Reading a helical minibinder against a Rieske domain, one substitution at a time

The surface in question is a patch of loops beside two strands, and it mixes exposed greasy side chains, a few acids and several polar groups. It belongs to a Rieske 2Fe-2S domain-containing protein from Actinomycetota, a member of a family known for holding an iron-sulfur cluster through cysteines and histidines. The binder was an 89-residue helical minibinder that covered this patch mainly with its second and fourth helices. Everything said here about structure and binding was computed, and nothing was measured.

Target sequence: MEAAGTFTAVVATAELRPGFLTTHWVEDRELIVATTTDGFHVYDATCPHSDFQLVSGRLPRGCLVECPMHGARFDAATGEVVKGPAKDPLDPIESRVIDGTLEVLVDWI

Starting binder sequence: GLSEKEVLKILDKLLDIIIKEYPDVSKEEFKNFILKEQKEGIVEYIEENYPEVVKYIEGEEISEESRERIELFLRYLEQRIMDFIRKQQ

Modelled complex:
Amino acid sequence: MEAAGTFTAVVATAELRPGFLTTHWVEDRELIVATTTDGFHVYDATCPHSDFQLVSGRLPRGCLVECPMHGARFDAATGEVVKGPAKDPLDPIESRVIDGTLEVLVDWI
Amino acid sequence: GLSEKEVLKILDKLLDIIIKEYPDVSKEEFKNFILKEQKEGIVEYIEENYPEVVKYIEGEEISEESRERIELFLRYLEQRIMDFIRKQQ
């Protein structure tokens, strides 16, 4: 048995729309999928500054993720901070698309 | 600033706005649930968004920016209600 984890299905990509953030529970971990014109970007749902969970909805300008706590903003595609007060980026989760399904690497169980 | 007691009263009033859509959810049980995990963050949010959050609750005029931030926080609380419901099942 490898210690590296297992890819697990999250959502059909047909359900994902560019310019939106969706949230998903996978093996007791809450994740976000930020969908942009460039693809699907998966992160831990926890804002690195505030410990609040990020919220489903429209991405500001179609490309940003906003924390409900202090309005910190992150680049949806890279997770990097665009607007403080956050100083650390979003926590990325490895993902892939197989046969129209977005899968994520579950390595935390 | 606000005392923790005053903050918790404000949280209670914010929950009244959204909990009516979830009639099978006990407000007090949910409040205990969220405060166990997120108390410091919730206290900080309410302190930093005072007095606008009280104005919002009371239907007073606030800036569009403030309204959007408060409504984002209400969506956060609603997602936590859905999490609470999921964990009860």

On the target, W25 and E30 sat in strands, while D28, the run from D51 to S56, and P68, M69 and H70 sat in loops. In the starting model, binder helix 4 did most of the work: L72, F73 and Y76 covered F52, V55 and P68, R80 formed a salt bridge with E30, and D83 and R86 lay against W25. From helix 2, Q38, E44, Y45 and E48 reached D51, M69 and H70. Each step below was compared with the parent sequence, meaning the best design up to that point.

The first step was D83N, in helix 4, and computed binding stayed about level, so the parent sequence was kept. D83 had rested against the target's W25. N83 stayed there and added a hydrogen bond to the same tryptophan. The substitution removed a negative charge while keeping a similar size and shape, which probably explains why so little changed. The extra hydrogen bond brought no predicted gain.

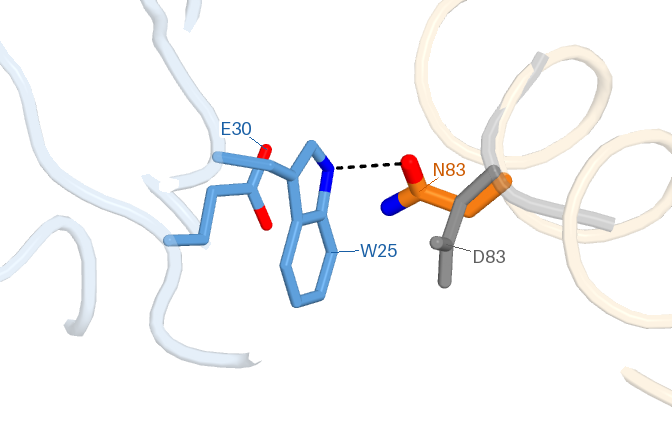
Close-up of D83N beside target residues W25 and E30, with the old side chain in gray, the new one in orange and the target's residues in blue. The close-ups each come from a single predicted structure, whose polar contacts are dashed; the description keeps to bonds found in a majority of the models.

The second step combined G41Q in helix 2, V53A in helix 3 and D83L in helix 4. Together they were expected to hurt binding, and the parent sequence stayed. G41 had made only slight contact with F52 and M69, V53 had no lasting contact with the target, and D83 had lain against W25. The model gave no reliable placement for this variant, so its new contacts cannot be described. Losing the polar group at 83 may have mattered, but the three changes were not separated.

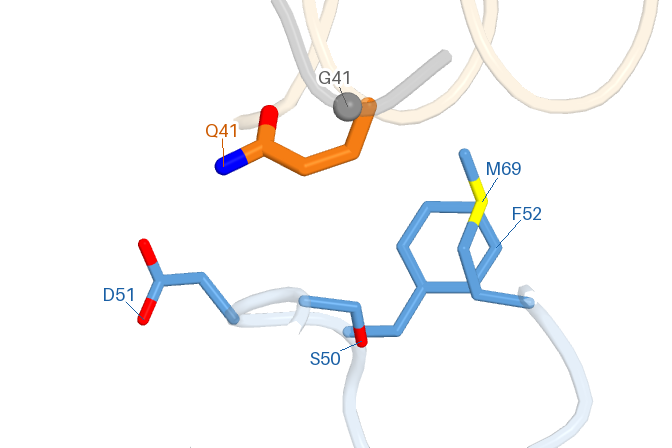
Close-up of G41Q with target residues S50, D51, F52 and M69.

The third step brought I42L in helix 2 together with L72G and R86Y in helix 4. The modelled interface deteriorated badly, and the substitutions were dropped. L72 had covered V55, E66 and P68 on the target, R86 had lain along W25, and I42 had only grazed F52. Glycine has no side chain, so L72G would leave V55 and P68 without their greasy partner. That is a likely contributor, though the trio cannot be divided, and no dependable pose was returned.

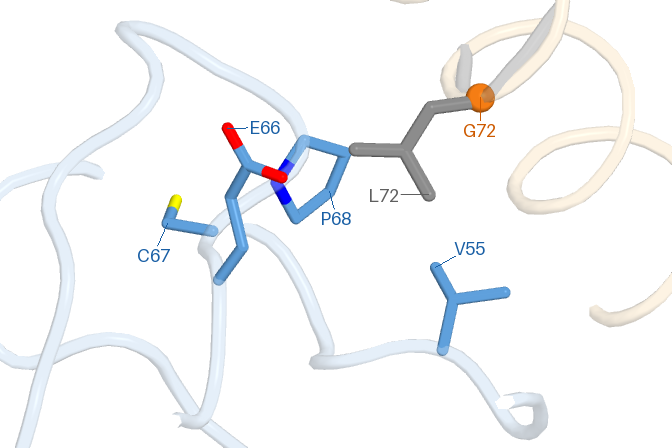
Close-up of L72G, laid onto the earlier design's pose, with target residues V55, E66, C67 and P68.

Next came E44D in helix 2 with F73Y and Y76M in helix 4. This combination was computed to be strongly unfavorable, and the parent sequence was retained. E44 had touched M69 and hydrogen-bonded to H70, F73 had pressed on F52, and Y76 had spanned F52, Q53, V55 and P68. One plausible reason is that methionine gave up the flat aromatic ring at 76, in the middle of that cluster. Without a trustworthy pose, the shares of the other two remain unknown.

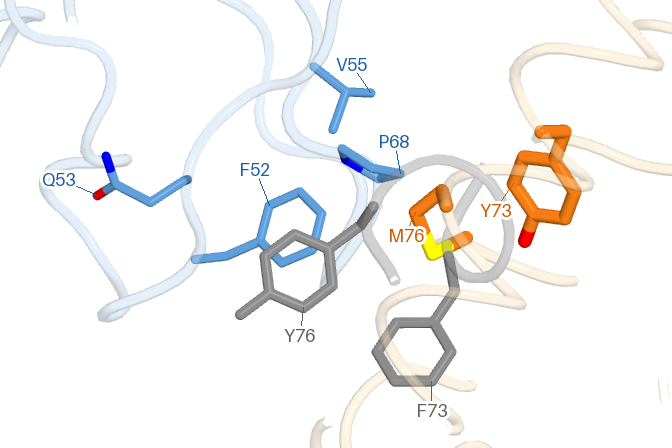
Close-up of Y76M and F73Y with target residues F52, Q53, V55 and P68.

The fifth step joined E44A in helix 2 to L72D and F73Q in helix 4. Predicted binding fell sharply, so none of the three was carried forward. In the parent sequence, L72 and F73 had offered greasy surface to V55, P68 and F52, while E44 had reached M69 and H70. Here a charged and a polar side chain replaced two nonpolar ones against a largely nonpolar part of the target. That mismatch is the likeliest reason, although the variant's own contacts could not be modelled with confidence.

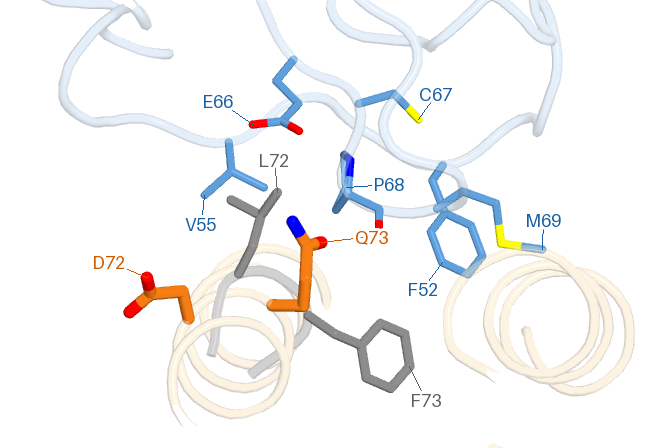
Close-up of L72D and F73Q, laid onto the earlier design's pose, with target residues F52, V55, E66, C67, P68 and M69.

In the sixth step, E48D in helix 2 was tried with R80K and D83E in helix 4. All three kept their charge, yet together they were predicted to weaken binding greatly, and the parent sequence stood. E48 had hydrogen-bonded to H70, R80 had paired with E30 while lying over Q53, and D83 had rested on W25. Each substitution altered side-chain length, so matching charge alone may not be enough here. Which of them mattered most cannot be told, and the model settled on no clear placement.

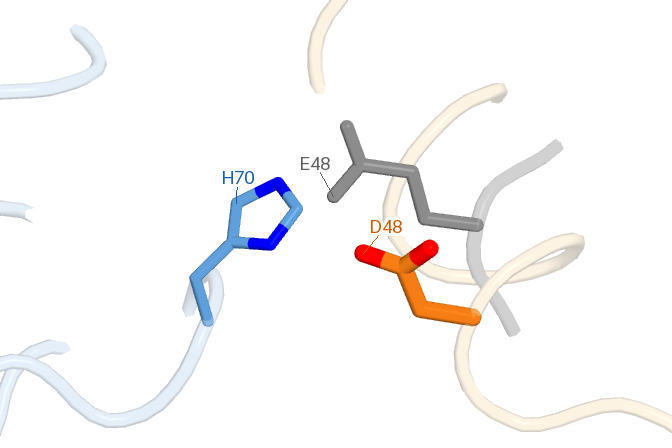
Close-up of E48D with target residue H70.

The seventh step was G41K in helix 2 with L72F and Y76W in helix 4. The modelled interface improved, and all three substitutions entered the parent sequence. G41 had made only slight contact, whereas K41 formed a salt bridge with D51, hydrogen-bonded to that residue's backbone and lay against F52. F72 covered V55, P68 and M69, where L72 had covered V55, E66 and P68. W76 stayed on F52 and Q53 and gained a hydrogen bond to Q53, though it gave up the contacts Y76 had made with V55 and P68.

There were other costs: E44 no longer reached M69 or H70, and Q79 lost its hydrogen bond to the backbone of L54. A positive charge facing D51 is a natural explanation for part of the gain, but the three were not tested apart.

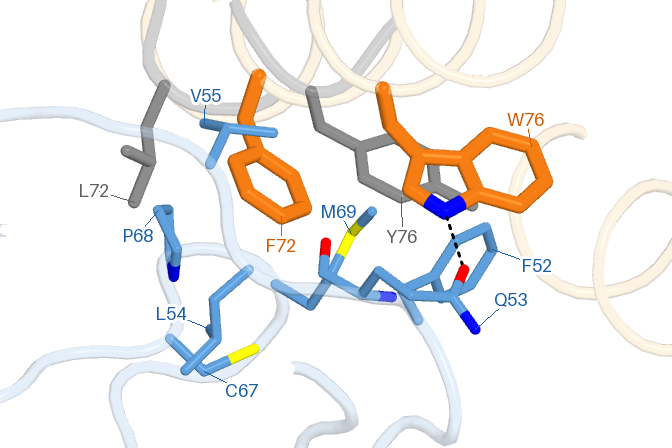
Close-up of Y76W and L72F with target residues F52, Q53, L54, V55, C67, P68 and M69.

The eighth step changed one residue of that new parent sequence, F72E in helix 4. Computed binding went down by a large margin, and F72 was kept. The phenylalanine had been in contact with V55, P68 and M69, all nonpolar. Glutamate would place a negative charge among them with no partner to offset it, which probably accounts for the loss. No dependable pose emerged, but since this was a single substitution, the effect belongs to position 72.

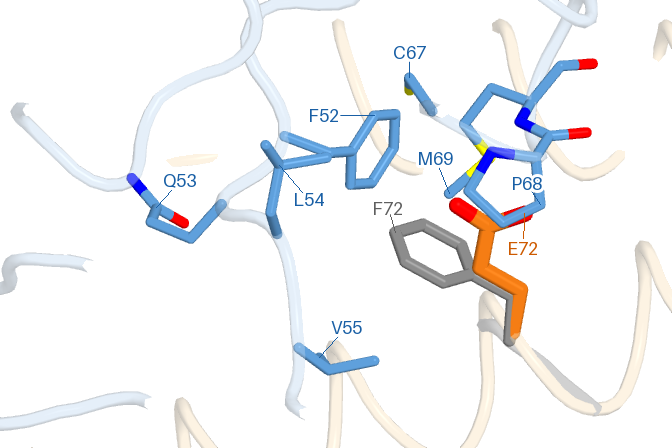
Close-up of F72E, laid onto the earlier design's pose, with target residues F52, Q53, L54, V55, C67, P68 and M69.

Then K41L and Y45A in helix 2 were combined with R80E in helix 4. The trio was expected to hurt binding severely, and the parent sequence was unchanged. K41 had held D51, Y45 had covered F52 and M69, and R80 had formed its salt bridge with E30. R80E would set one negative charge against another, while K41L would remove the charge that answered D51. Either could contribute, as could the loss of the ring at 45, and the uncertain model does not say which dominated.

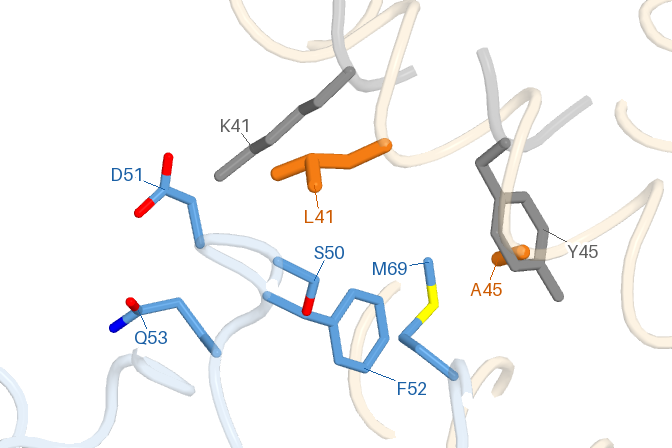
Close-up of K41L and Y45A with target residues S50, D51, F52, Q53 and M69.

The tenth step put R69E, R75I and R80D into helix 4. Again the modelled interface deteriorated greatly, and the three arginines stayed. R69 had only brushed P68 and M69, R75 had lain against V55, and R80 had paired with E30. Three positive charges disappeared and two negative ones arrived, with R80D facing the acidic E30. Repulsion there is a reasonable inference, but the variant had no reliable placement and the substitutions were not isolated.

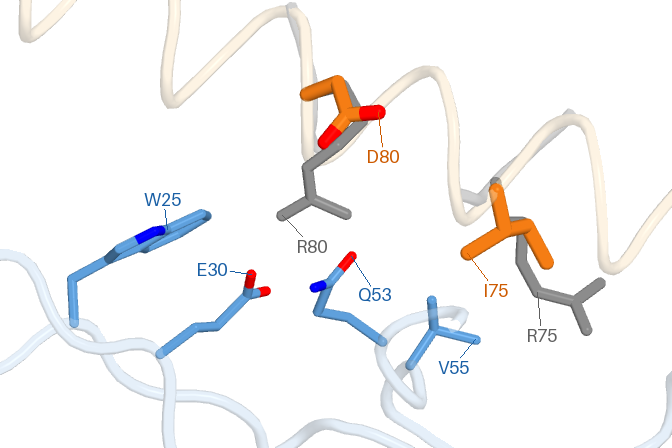
Close-up of R75I and R80D, laid onto the earlier design's pose, with target residues W25, E30, Q53 and V55.

The eleventh step was Y45F alone, in helix 2. It was predicted to strengthen binding by a wide margin, and F45 became part of the parent sequence. Y45 had touched both F52 and M69, while F45 kept only M69. Around it, R69 now met M69, F72 reached F52, and Q79 formed a hydrogen bond to T23. The substitution removed just one hydroxyl group, and a purely nonpolar ring may sit more comfortably against M69. The size of the gain is still more than these contacts readily explain.

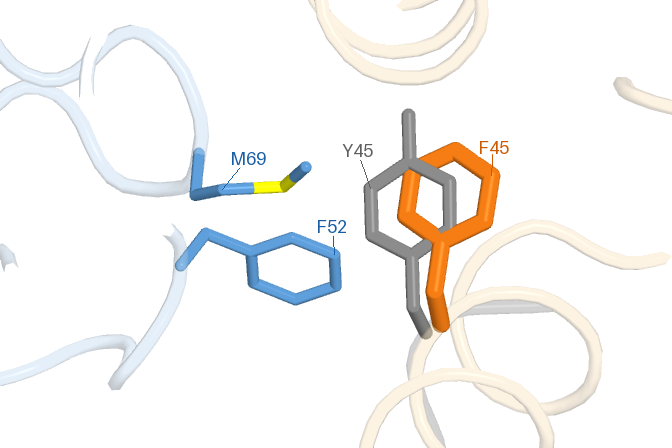
Close-up of Y45F with target residues F52 and M69.

Next, K41M was tried by itself in helix 2. Computed binding went down, though not drastically, and K41 stayed. The methionine still lay against D51 and F52, but the salt bridge with D51 and the hydrogen bond to its backbone were gone. Contacts from F72 to L54, F73 to M69 and R80 to Q53 were lost as well. Methionine has a similar reach but no charge, so this step suggests that the lysine's charge, and not only its length, was useful opposite D51.

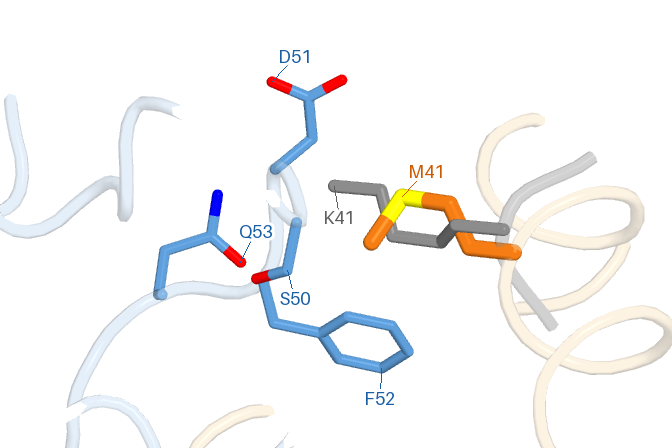
Close-up of K41M with target residues S50, D51, F52 and Q53.

The thirteenth step set K41V and F45L in helix 2 beside Q79F in helix 4. Together they were computed to be highly unfavorable, and the parent sequence was retained. K41 had been bound to D51, F45 had covered M69, and Q79 had hydrogen-bonded to T23. Valine carries no charge for D51, leucine has no aromatic ring, and phenylalanine cannot replace the side-chain hydrogen bond at 79. Any of these may have counted, but the model offered no firm pose with which to choose among them.

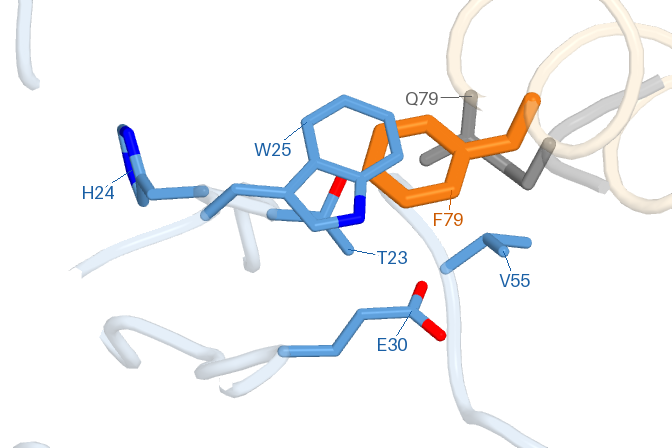
Close-up of Q79F with target residues T23, H24, W25, E30 and V55.

After that came K5E in helix 1, K41Q in helix 2 and W76F in helix 4. Predicted binding dropped steeply, and none was kept. Position 5 had no lasting target contact before or after. Q41 still touched D51 and F52 but lost the salt bridge and the hydrogen bond to D51, although neighboring Q38 picked up a hydrogen bond to that same backbone. F76 kept F52 but lost Q53, while R69 lost M69 and F72 lost F52 and L54. Missing charge at 41 and a smaller ring at 76 are both candidate causes.

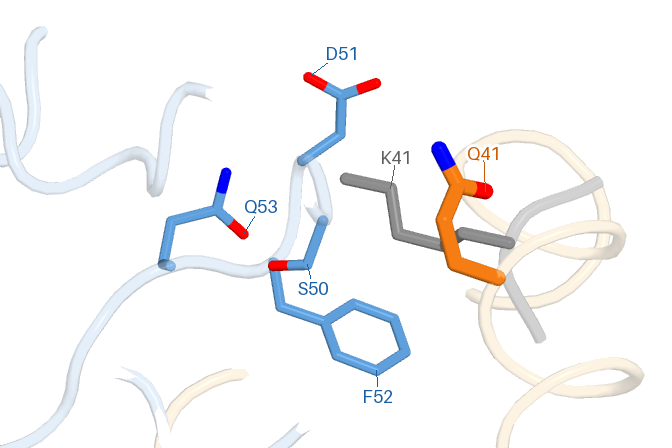
Close-up of K41Q with target residues S50, D51, F52 and Q53.

The fifteenth step combined E48I in helix 2 with F73L and R75I in helix 4. The modelled interface became far weaker, and the parent sequence held. E48 had hydrogen-bonded to H70, F73 had covered F52 and M69, and R75 had lain along V55. Leucine stayed nonpolar at 73 but lacked the ring, which might matter beside F52. As the pose was unreliable and the substitutions came together, that remains only a suggestion.

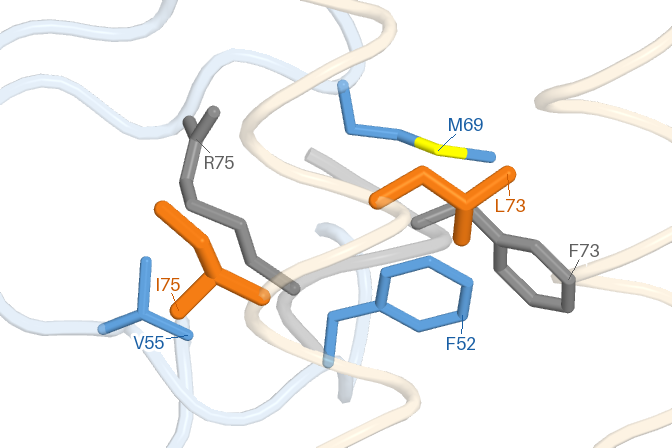
Close-up of F73L and R75I with target residues F52, V55 and M69.

The next step placed E68D, F73E and R86M in helix 4. They were expected to hurt binding heavily, and all three were set aside. E68 had only skimmed P68 of the target, F73 had covered F52 and M69, and R86 had rested on W25 while forming a salt bridge with D28. F73E would bring charge to a nonpolar contact, and R86M would remove the positive partner of D28. Both fit the decline, but neither was tested alone, and the new arrangement could not be modelled with confidence.

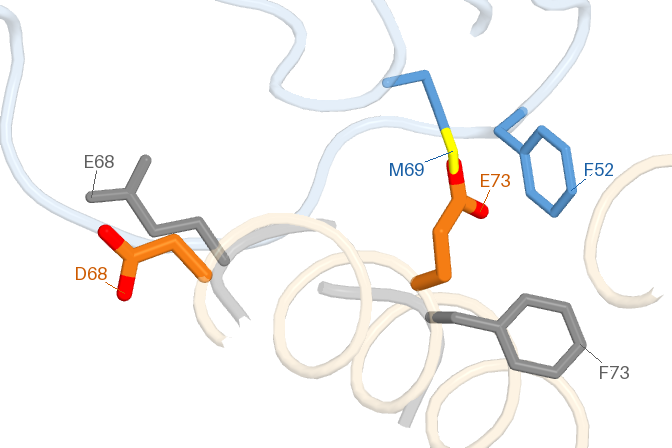
Close-up of F73E and E68D, laid onto the earlier design's pose, with target residues F52 and M69.

The seventeenth step was R69L alone, in helix 4. Computed binding was essentially unchanged, and the parent sequence kept its arginine. Both R69 and L69 lay against M69, which suggests that this spot mainly used the nonpolar part of the side chain. Elsewhere, D83 gained a hydrogen bond to W25, while E48 lost H70, F72 lost L54 and F73 lost M69. These gains and losses seem to have roughly balanced.

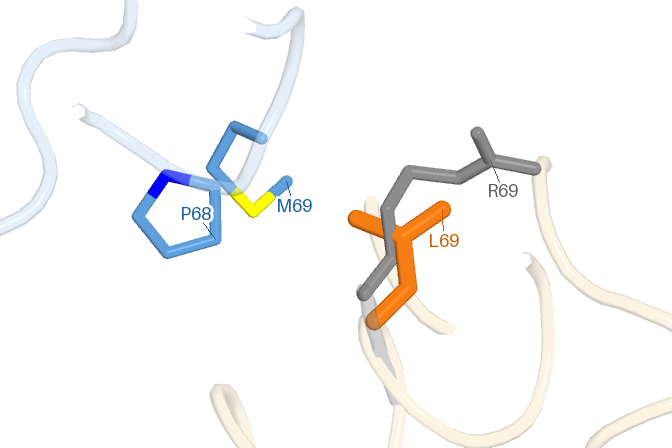
Close-up of R69L with target residues P68 and M69.

Then W76F was tested by itself in helix 4. It was predicted to weaken binding greatly, and W76 stayed. The tryptophan had covered F52 and Q53 and hydrogen-bonded to Q53, whereas F76 kept only F52. K41 also lost its salt bridge with D51, F72 lost F52, and R80 lost a hydrogen bond to Q53. Phenylalanine is smaller and has no polar group to offer Q53, which probably explains much of the drop. This also showed that W76F, one of three substitutions in an earlier step, was damaging without the other two.

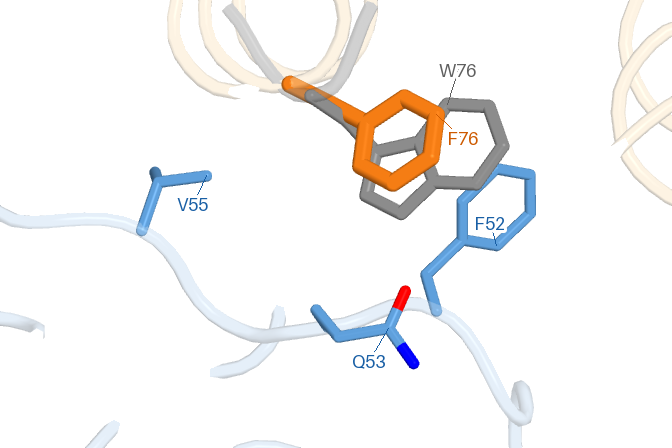
Close-up of W76F with target residues F52, Q53 and V55.

The nineteenth step joined E68T, Q79T and M82K, all in helix 4. The modelled interface improved, and all three were carried forward. T68, like E68, made only slight contact with P68. T79 gave up the hydrogen bond to T23 and rested on W25 instead, while K82 came just within reach of W25, where M82 had made no lasting contact. D83 gained a hydrogen bond to W25, and E48 lost its bond to H70. The closer engagement of W25 may have helped, but the contacts do not show which substitution deserved the credit.

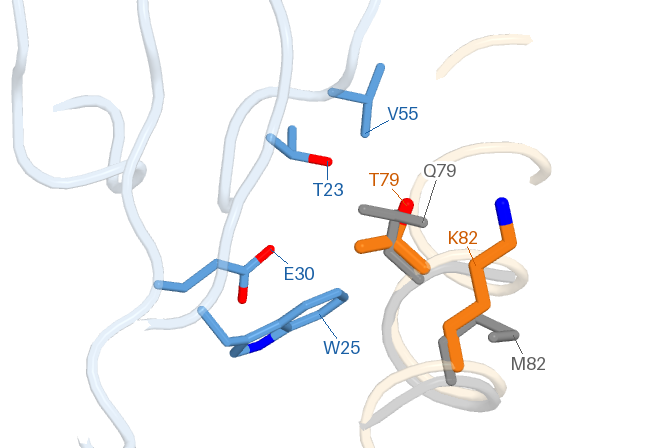
Close-up of Q79T and M82K with target residues T23, W25, E30 and V55.

That sequence was the best of the run, and its computed binding was far stronger than that of the starting design. It carried G41K, Y45F, E68T, L72F, Y76W, Q79T and M82K.

Final binder sequence: GLSEKEVLKILDKLLDIIIKEYPDVSKEEFKNFILKEQKEKIVEFIEENYPEVVKYIEGEEISEESRTRIEFFLRWLETRIKDFIRKQQ

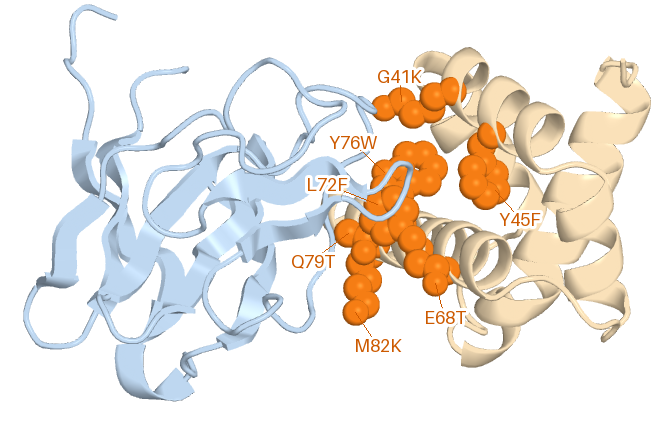
The whole final complex, with the target in pale blue, the binder in pale orange, and the side chains that differ from the start shown as orange spheres.

What, then, did this target want? The predictions favored a nonpolar, largely aromatic center. Position 72 needed a greasy side chain for V55, P68 and M69: glutamate alone was very damaging there, and phenylalanine arrived with a gain. Position 76 favored tryptophan over F52 and Q53, and phenylalanine was clearly not an adequate substitute. Position 45 favored phenylalanine against M69. F73 appeared to belong to the same cluster, since every step that replaced it fared badly, but always in company.

Around that center, the predictions favored charges opposite to the target's. Lysine at 41 suited D51, and losing its charge alone was costly. R80 faced E30 and R86 faced D28, and both are best kept, although their replacements were never tested singly. R75, beside V55, carries the same caution.

Other positions were more forgiving. Position 69 accepted arginine or leucine against M69, and position 83 accepted aspartate or asparagine beside W25. The hydrogen bond from E48 to H70 disappeared in one step that held level and another that improved, so it did not look essential. Threonine at 79 was part of a gain, but its own share is unknown.

The main things to avoid are a charge at 72, a smaller ring at 76 and an uncharged side chain at 41. Acids facing D28, E30 or D51 also look unwise on simple charge grounds, though only the one facing E30 was tried, and never alone.